The target is an ASCH domain-containing protein.

Target sequence: MDDAMYQPTEEDLEPAGRAAPAAPAATQSLPFHHSYLDAVRTGRKTTTVRLRNTVGTGPVDLVFELDDEMVLPGEVTRVTSKRVGELTDADAVADGFRDLAELQDRLRFHYPRIEATDDATIVHFRLTG

Starting minibinder sequence: QIEDYKYSMEYKKKGLDILIFIDEDGIIWAIVEGEKVLVHYNDDENAFEFIYKGEEYKLRNKI

Co-folded model of the target and the binder:
């Protein structure tokens, strides 16, 4: 492993093509831990809670990190926000969890320095295709 | 046992199964091929980072 210093990991070495497609096709992506694939695929998880959200409404690639990445087509339908301390059991269920306590445990894993005063973005999405 | 930690998840990277967990003291660890490795959390990228057998690993933290 001899790159990845300043750049995201796993960016492969691209051929020195033209700076050719000046833009990615503008399809935004939402990455997920692979354990959430079943919940997303079955419709039990229709939101994701992010402390750093980069997506807005519209088409989105739902990306699940496995040895080979799996991408499902989706659409971000709504983006709302609240303080982490204001999350509820209903928020947890929409996120695919049993209750608020489970969501809080998972958020602490995914954001080890999370605090109740942090701003959380609730990204609502659905599968398409 | 490792599955008793409520703050843990499995990752797959470079053909390895990696378990990331946070212990009672808030220290982040990776289990890789049975070995326990200290993990650094990269706040800017929301990633778990560690070195194992001379290679750098970065696991993006995604809910």
């Amino acid at each position: 492993m001899d790159d990845a210093m300043y750049q995201p990991t796993e960016e492969d070495l691209e051929p020195a093509g033209r700076a050719a497609p000046a833009a990615p096709a503008a399809t935004q992506s939402l990455p997920f831990h692979h354990s959430y694939l079943d919940a997303v695929r079955t419709g039990r998880k229709t939101t994701t809670v992010r402390l750093r959200n980069t997506v807005g409404t519209g088409p989105v690639d739902l990306v699940f990190e496995l040895d080979d990445e799996m991408v499902l087509p989706g659409e971000v339908t709504r983006v709302t926000s609240k303080r982490v301390g204001e999350l509820t059991d209903a928020d947890a269920v929409a996120d695919g969890f049993r209750d608020l306590a489970e969501l809080q445990d998972r958020l602490r894993f995914h954001y080890p320095r999370i605090e109740a005063t942090d701003d959380a973005t609730i990204v609502h999405f659905r599968l398409t295709g | 046992q490792i599955e008793d930690y409520k703050y843990s998840m499995e990752y797959k990277k470079k053909g390895l199964d990696i378990l990331i967990f946070i212990d009672e003291d808030g220290i982040i660890w990776a289990i890789v091929e049975g070995e326990k490795v200290l993990v650094h959390y990269n706040d800017d990228e929301n990633a778990f980072e560690f070195i194992y057998k001379g290679e750098e690993y970065k696991l993006r933290n995604k809910i």

All structures and binding effects here are model predictions, and experiments might show something different.

## Candidate 1: Y11F

Y11F removes the hydroxyl from a tyrosine in the binder's first strand that rests against target H33 and F109. The predicted consequence for complex formation is a loss. The variant cannot be placed reliably on the target, so contacts offer no explanation. The starting sequence remains the working design.

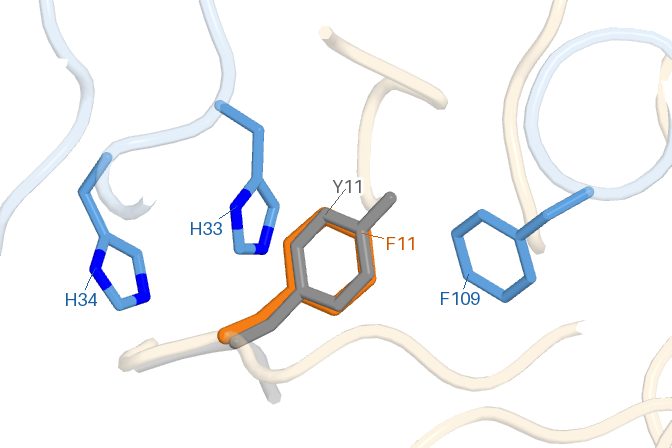
Y11F overlaid on the earlier pose near target H33, H34 and F109, with the old side chain gray, the new one orange and target residues blue. The close-ups each come from a single predicted structure, whose polar contacts are dashed; the discussion ignores those that don't recur across predictions.

## Candidate 2: K14V and F48L

Binder loop residue K14 has no steady target contact, while F48, in strand 6, lies against target F109. Introducing K14V and F48L gives a decline in predicted binding. No dependable pose emerges, and neither substitution can be blamed alone.

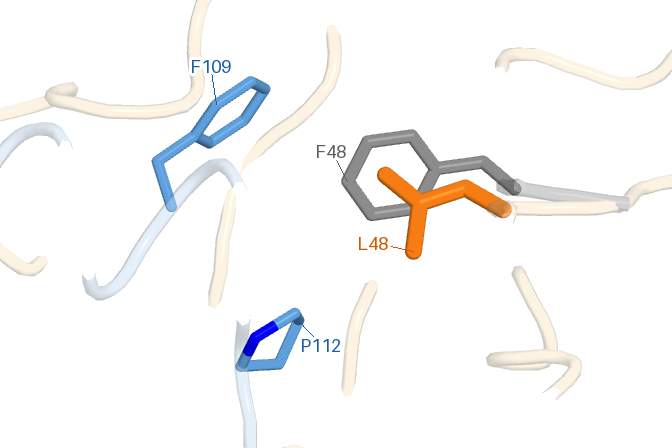
F48L overlaid on the earlier pose, with target F109 and P112.

## Candidate 3: K14R

K14R keeps the positive charge on the same loop residue, which lacks a steady partner. The takeaway is that predicted binding deteriorates. The binding geometry is uncertain, leaving the cost of this conservative change unexplained.

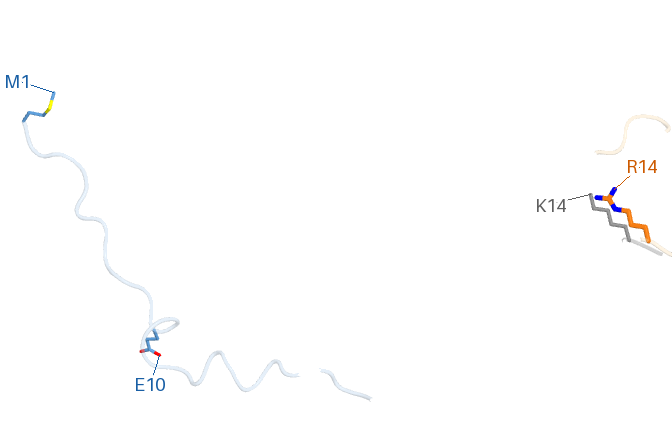
K14R, with target M1 and E10.

## Candidate 4: Y11R and K14E

Y11R replaces the ring touching target H33 and F109 with a flexible cation, and K14E reverses the charge of the unpartnered loop lysine. In terms of modelled binding, the variant is impaired. It has no reliable pose; losing aromatic packing may matter, but the two effects cannot be separated.

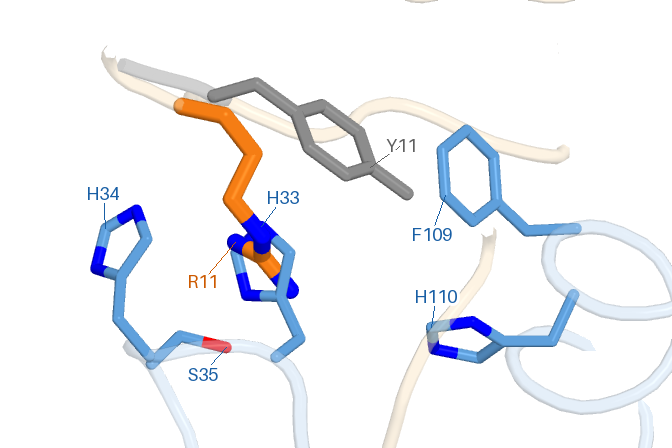
Y11R overlaid on the earlier pose, with target H33, H34, S35, F109 and H110.

## Candidate 5: D44Y

D44Y puts an aromatic ring on a binder loop residue that makes a backbone hydrogen bond to target R52. Predicted affinity is lower than for the working design. The new contacts are uncertain, although removing a negative charge near an arginine could be unfavorable.

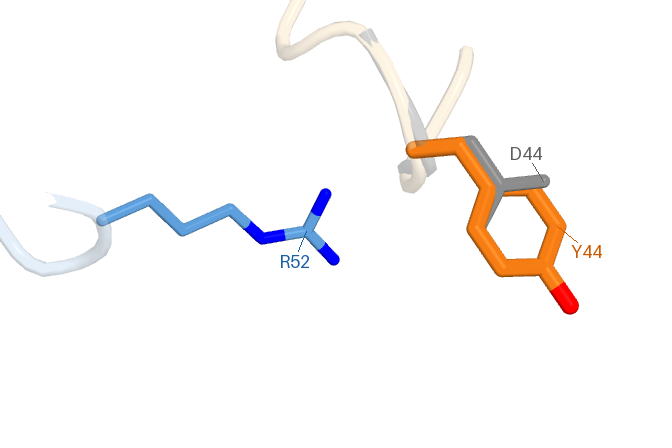
D44Y overlaid on the earlier pose, with target R52.

## Candidate 6: Y11T

Y11T exchanges the ring against target H33 and F109 for a short, polar side chain. When binding is computed, the result is a loss relative to the working design, still the starting sequence. Threonine may be too small to span both target residues, but there is no trustworthy pose to confirm this.

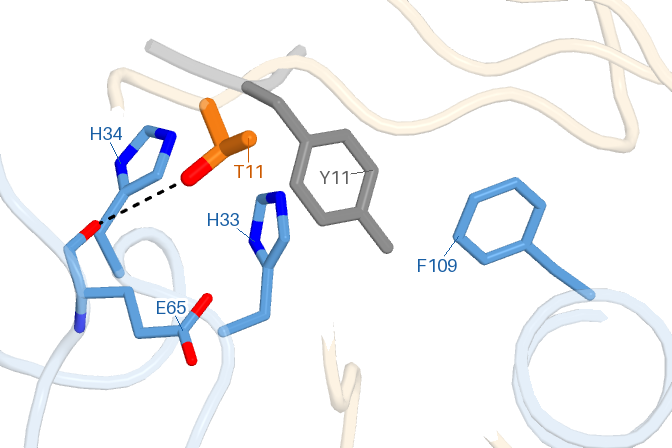
Y11T, with target H33, H34, E65 and F109.

## Candidate 7: K62D

K62D reverses a charge in the binder's C-terminal loop. The lysine touches target P31 and F32, pairs backbone to backbone with H33, and makes a backbone hydrogen bond to H110. The predicted effect on complex formation is a large gain, and this becomes the working design.

D62 keeps these contacts except the bond to target H110, which binder N61 now reaches through a backbone hydrogen bond. Binder D43 gains a salt bridge with target R52, and the backbone bond of binder I63 moves from target K45 to T48. Binder I22 loses contact with target P112, and binder Y41 loses its bond to target H110. Aspartate plausibly suits the neighborhood of target R50 better than lysine does, although this model shows no salt bridge between them.

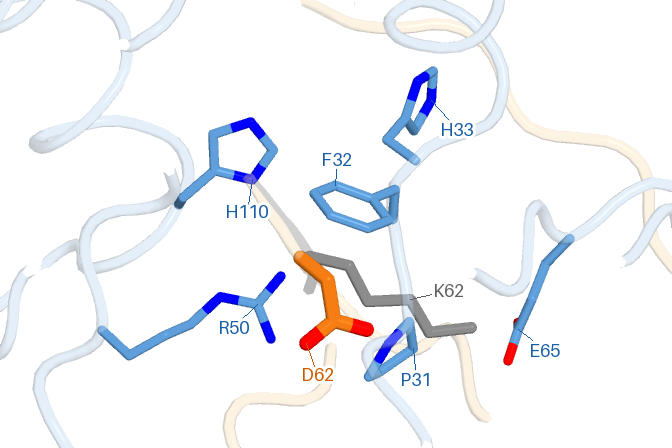
K62D, with target P31, F32, H33, R50, E65 and H110.

## Candidate 8: F48R and N61Q

Binder F48 touches target F109, and binder loop residue N61 both packs against and hydrogen-bonds to target F109 and H110. Introducing F48R and N61Q brings a decline in predicted binding.

R48 bonds to the target F109 backbone but loses the packing, and Q61 keeps only a bond to the target H110 backbone. Binder D62 trades contact with target F32 for a salt bridge to R50. Reduced packing may outweigh the new polar contacts, though neither substitution is tested alone.

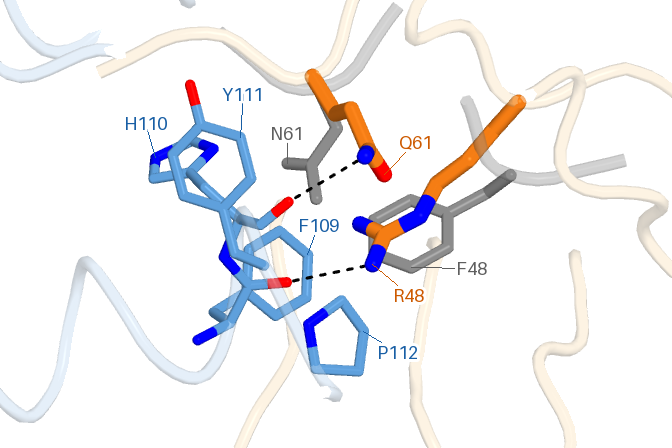
F48R and N61Q, with target F109, H110, Y111 and P112.

## Candidate 9: D43E and F48Y

D43E lengthens a loop residue that has a salt bridge and a backbone hydrogen bond to target R52. F48Y adds a hydroxyl to the ring against target F109. The upshot is that predicted binding improves, and both substitutions join the working design.

E43 keeps the backbone bond, while its salt bridge moves to target R113. Y48 retains packing with target F109, bonds to its backbone and also reaches P112. Binder R60 gains a backbone bond to target E65. Adding a hydrogen bond without surrendering the ring is a plausible benefit, but either substitution could be responsible.

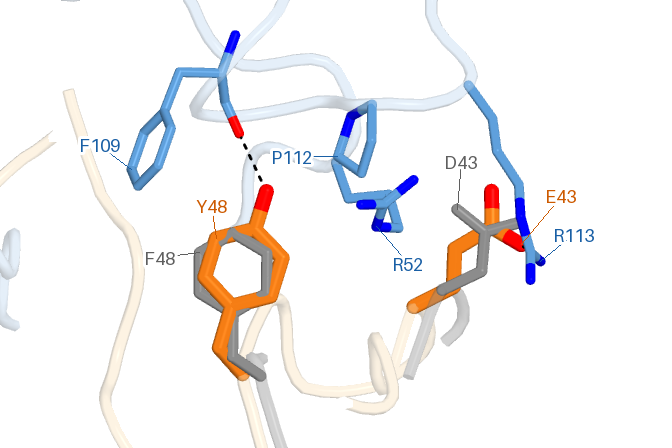
D43E and F48Y, with target R52, F109, P112 and R113.

## Candidate 10: Y48M and D62Q

Y48M removes the ring and hydroxyl engaging target F109 and P112, while D62Q neutralizes the residue beside target P31, F32 and H33. For predicted binding, this variant is impaired.

M48 only grazes its partners. Q62 keeps the backbone pairing and hydrogen-bonds to target R50, but leaves F32, and binder M9 loses contact with target Y36. The missing ring, the missing charge or both may account for the decline.

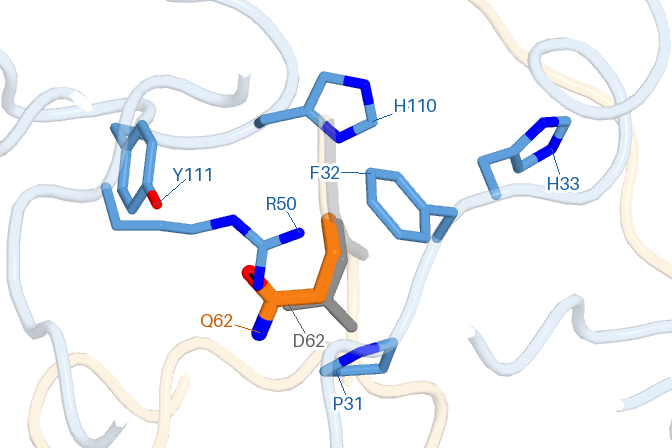
D62Q, with target P31, F32, H33, R50, H110 and Y111.

## Candidate 11: K14N

K14N alters a loop residue that, in the current working design, makes a backbone hydrogen bond to target D67. Predicted affinity is similar, and K14 stays. N14 makes the same bond, which probably depends little on the side chain. That does not explain the earlier loss with arginine in the starting sequence.

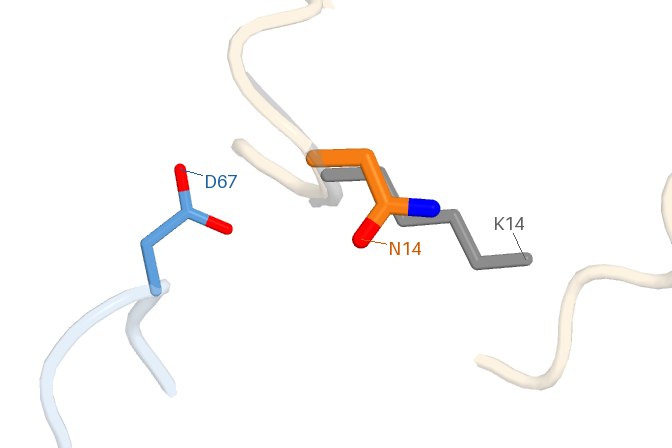
K14N, with target D67.

## Candidate 12: M9R

M9R places a charge on a first-strand residue nestled among target H33, Y36, F109 and H110. The computed result for binding is a large loss relative to the working design.

R9 retains only target F109. Binder I20 and I22 lose their contact with that ring, and binder Y48 leaves target P112. This largely aromatic site probably accommodates a charged group poorly, disturbing the packing nearby.

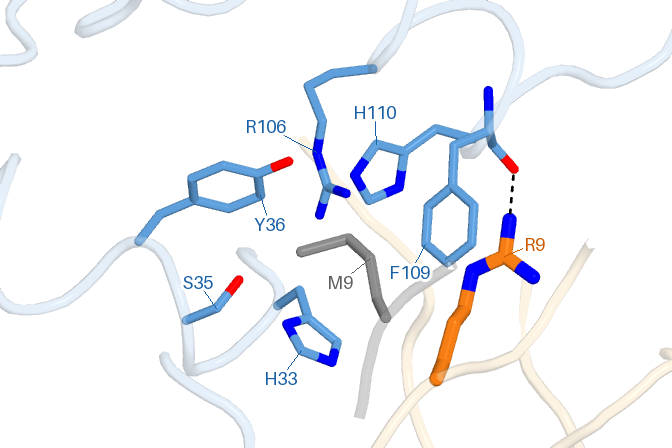
M9R, with target H33, S35, Y36, R106, F109 and H110.

## Candidate 13: E10D

E10D shortens a first-strand residue with backbone hydrogen bonds to target H33 and H34. The predicted consequence for complex formation is essentially no difference, so E10 stays. D10 preserves the bonds, suggesting that the length of the acidic side chain matters little.

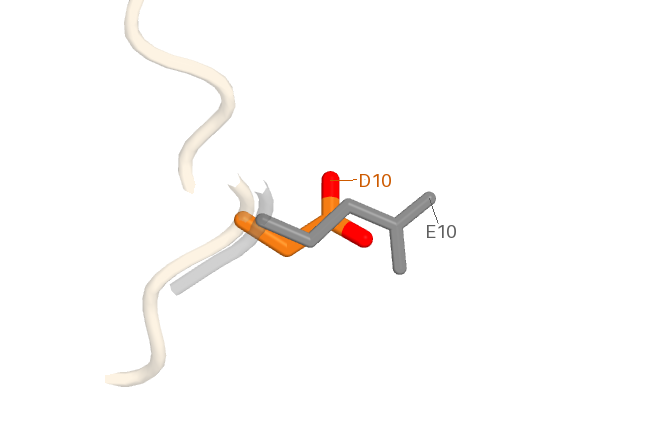
E10D, with no target residue close enough to be drawn.

## Candidate 14: I20M

Binder I20, in strand 2, sits against target F109. Introducing I20M produces a decline in predicted binding. M20 still touches F109, while binder N61 loses its backbone bond to target H110 and binder R60 gains a salt bridge with target E69. These contacts give no clear explanation, though beta-branched isoleucine may support the strand better.

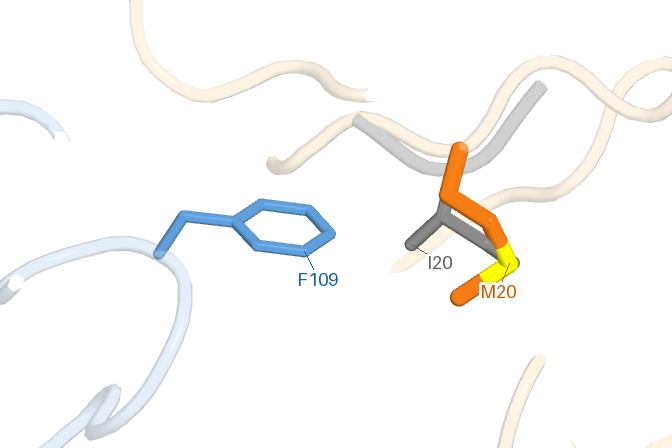
I20M, with target F109.

## Candidate 15: Y11F

Y11F again removes the hydroxyl from the ring touching target H33 and F109, now alongside D43E, F48Y and K62D. The takeaway is that predicted binding improves, and the working design takes up F11.

F11 has the same partners, so contacts do not explain the gain. Because the same substitution is unfavorable in the starting sequence, its effect appears to depend on the rest of the interface.

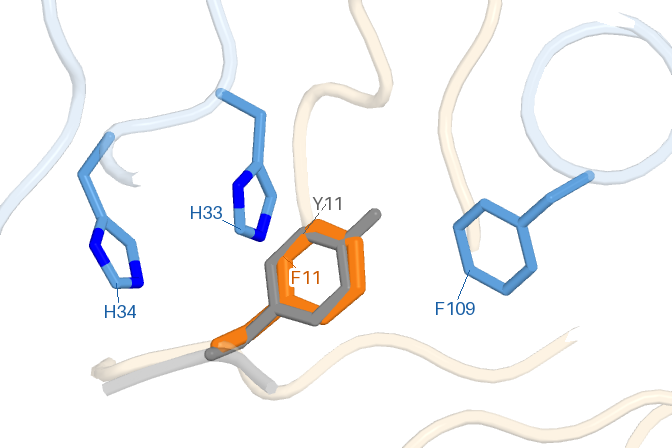
Y11F, with target H33, H34 and F109.

## Candidate 16: M9F

M9F puts a rigid ring in place of the methionine among target H33, Y36, F109 and H110. In modelled binding, the variant is severely impaired, and M9 stays.

F9 keeps those partners and adds target R106, but binder Y48 loses target P112, as it does with M9R. Both results suggest that the site suits a slim, flexible, nonpolar side chain and that larger ones shift neighboring contacts.

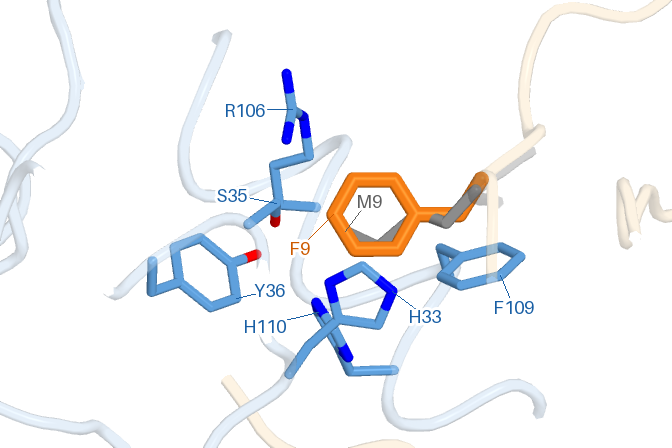
M9F, with target H33, S35, Y36, R106, F109 and H110.

## The final design and what the predictions favor

The best design overall is candidate 15, carrying Y11F, D43E, F48Y and K62D. It is predicted to bind far better than the start, with a confidently modelled interface.

Final sequence: QIEDYKYSMEFKKKGLDILIFIDEDGIIWAIVEGEKVLVHYNEDENAYEFIYKGEEYKLRNDI

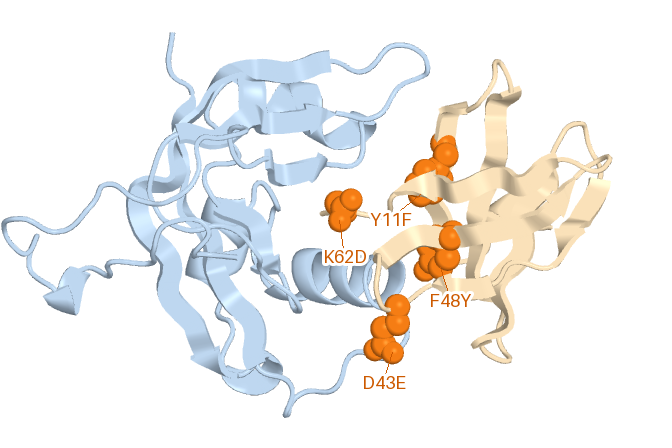
The final complex, with the target pale blue, the binder pale orange and side chains that differ from the start as orange spheres.

The predictions favor a binder that surrounds target F109 with nonpolar and aromatic side chains, here Y7, M9, F11, I20, I22 and Y48. Among the residues tried, they prefer methionine at binder position 9, isoleucine at 20 and a ring at 11, with phenylalanine ahead only in the later background. Tyrosine at 48, bonding to the target backbone, is favored jointly with glutamate at 43, which in the final model forms salt bridges with target R52 and R113.

At the binder's C terminus, the predictions strongly favor aspartate over lysine at 62, where the backbone pairs with target H33. On either side, N61 hydrogen-bonds to target H110 and I63 lies against target Y36, F97, L107 and H110, although neither is varied alone.

The predictions argue most strongly against arginine or phenylalanine at binder position 9. They also disfavor tyrosine at 44 and, on the evidence of paired substitutions only, removing the ring at 48. Changes tried at 10 and 14, which contact the target through the backbone, bring no predicted benefit.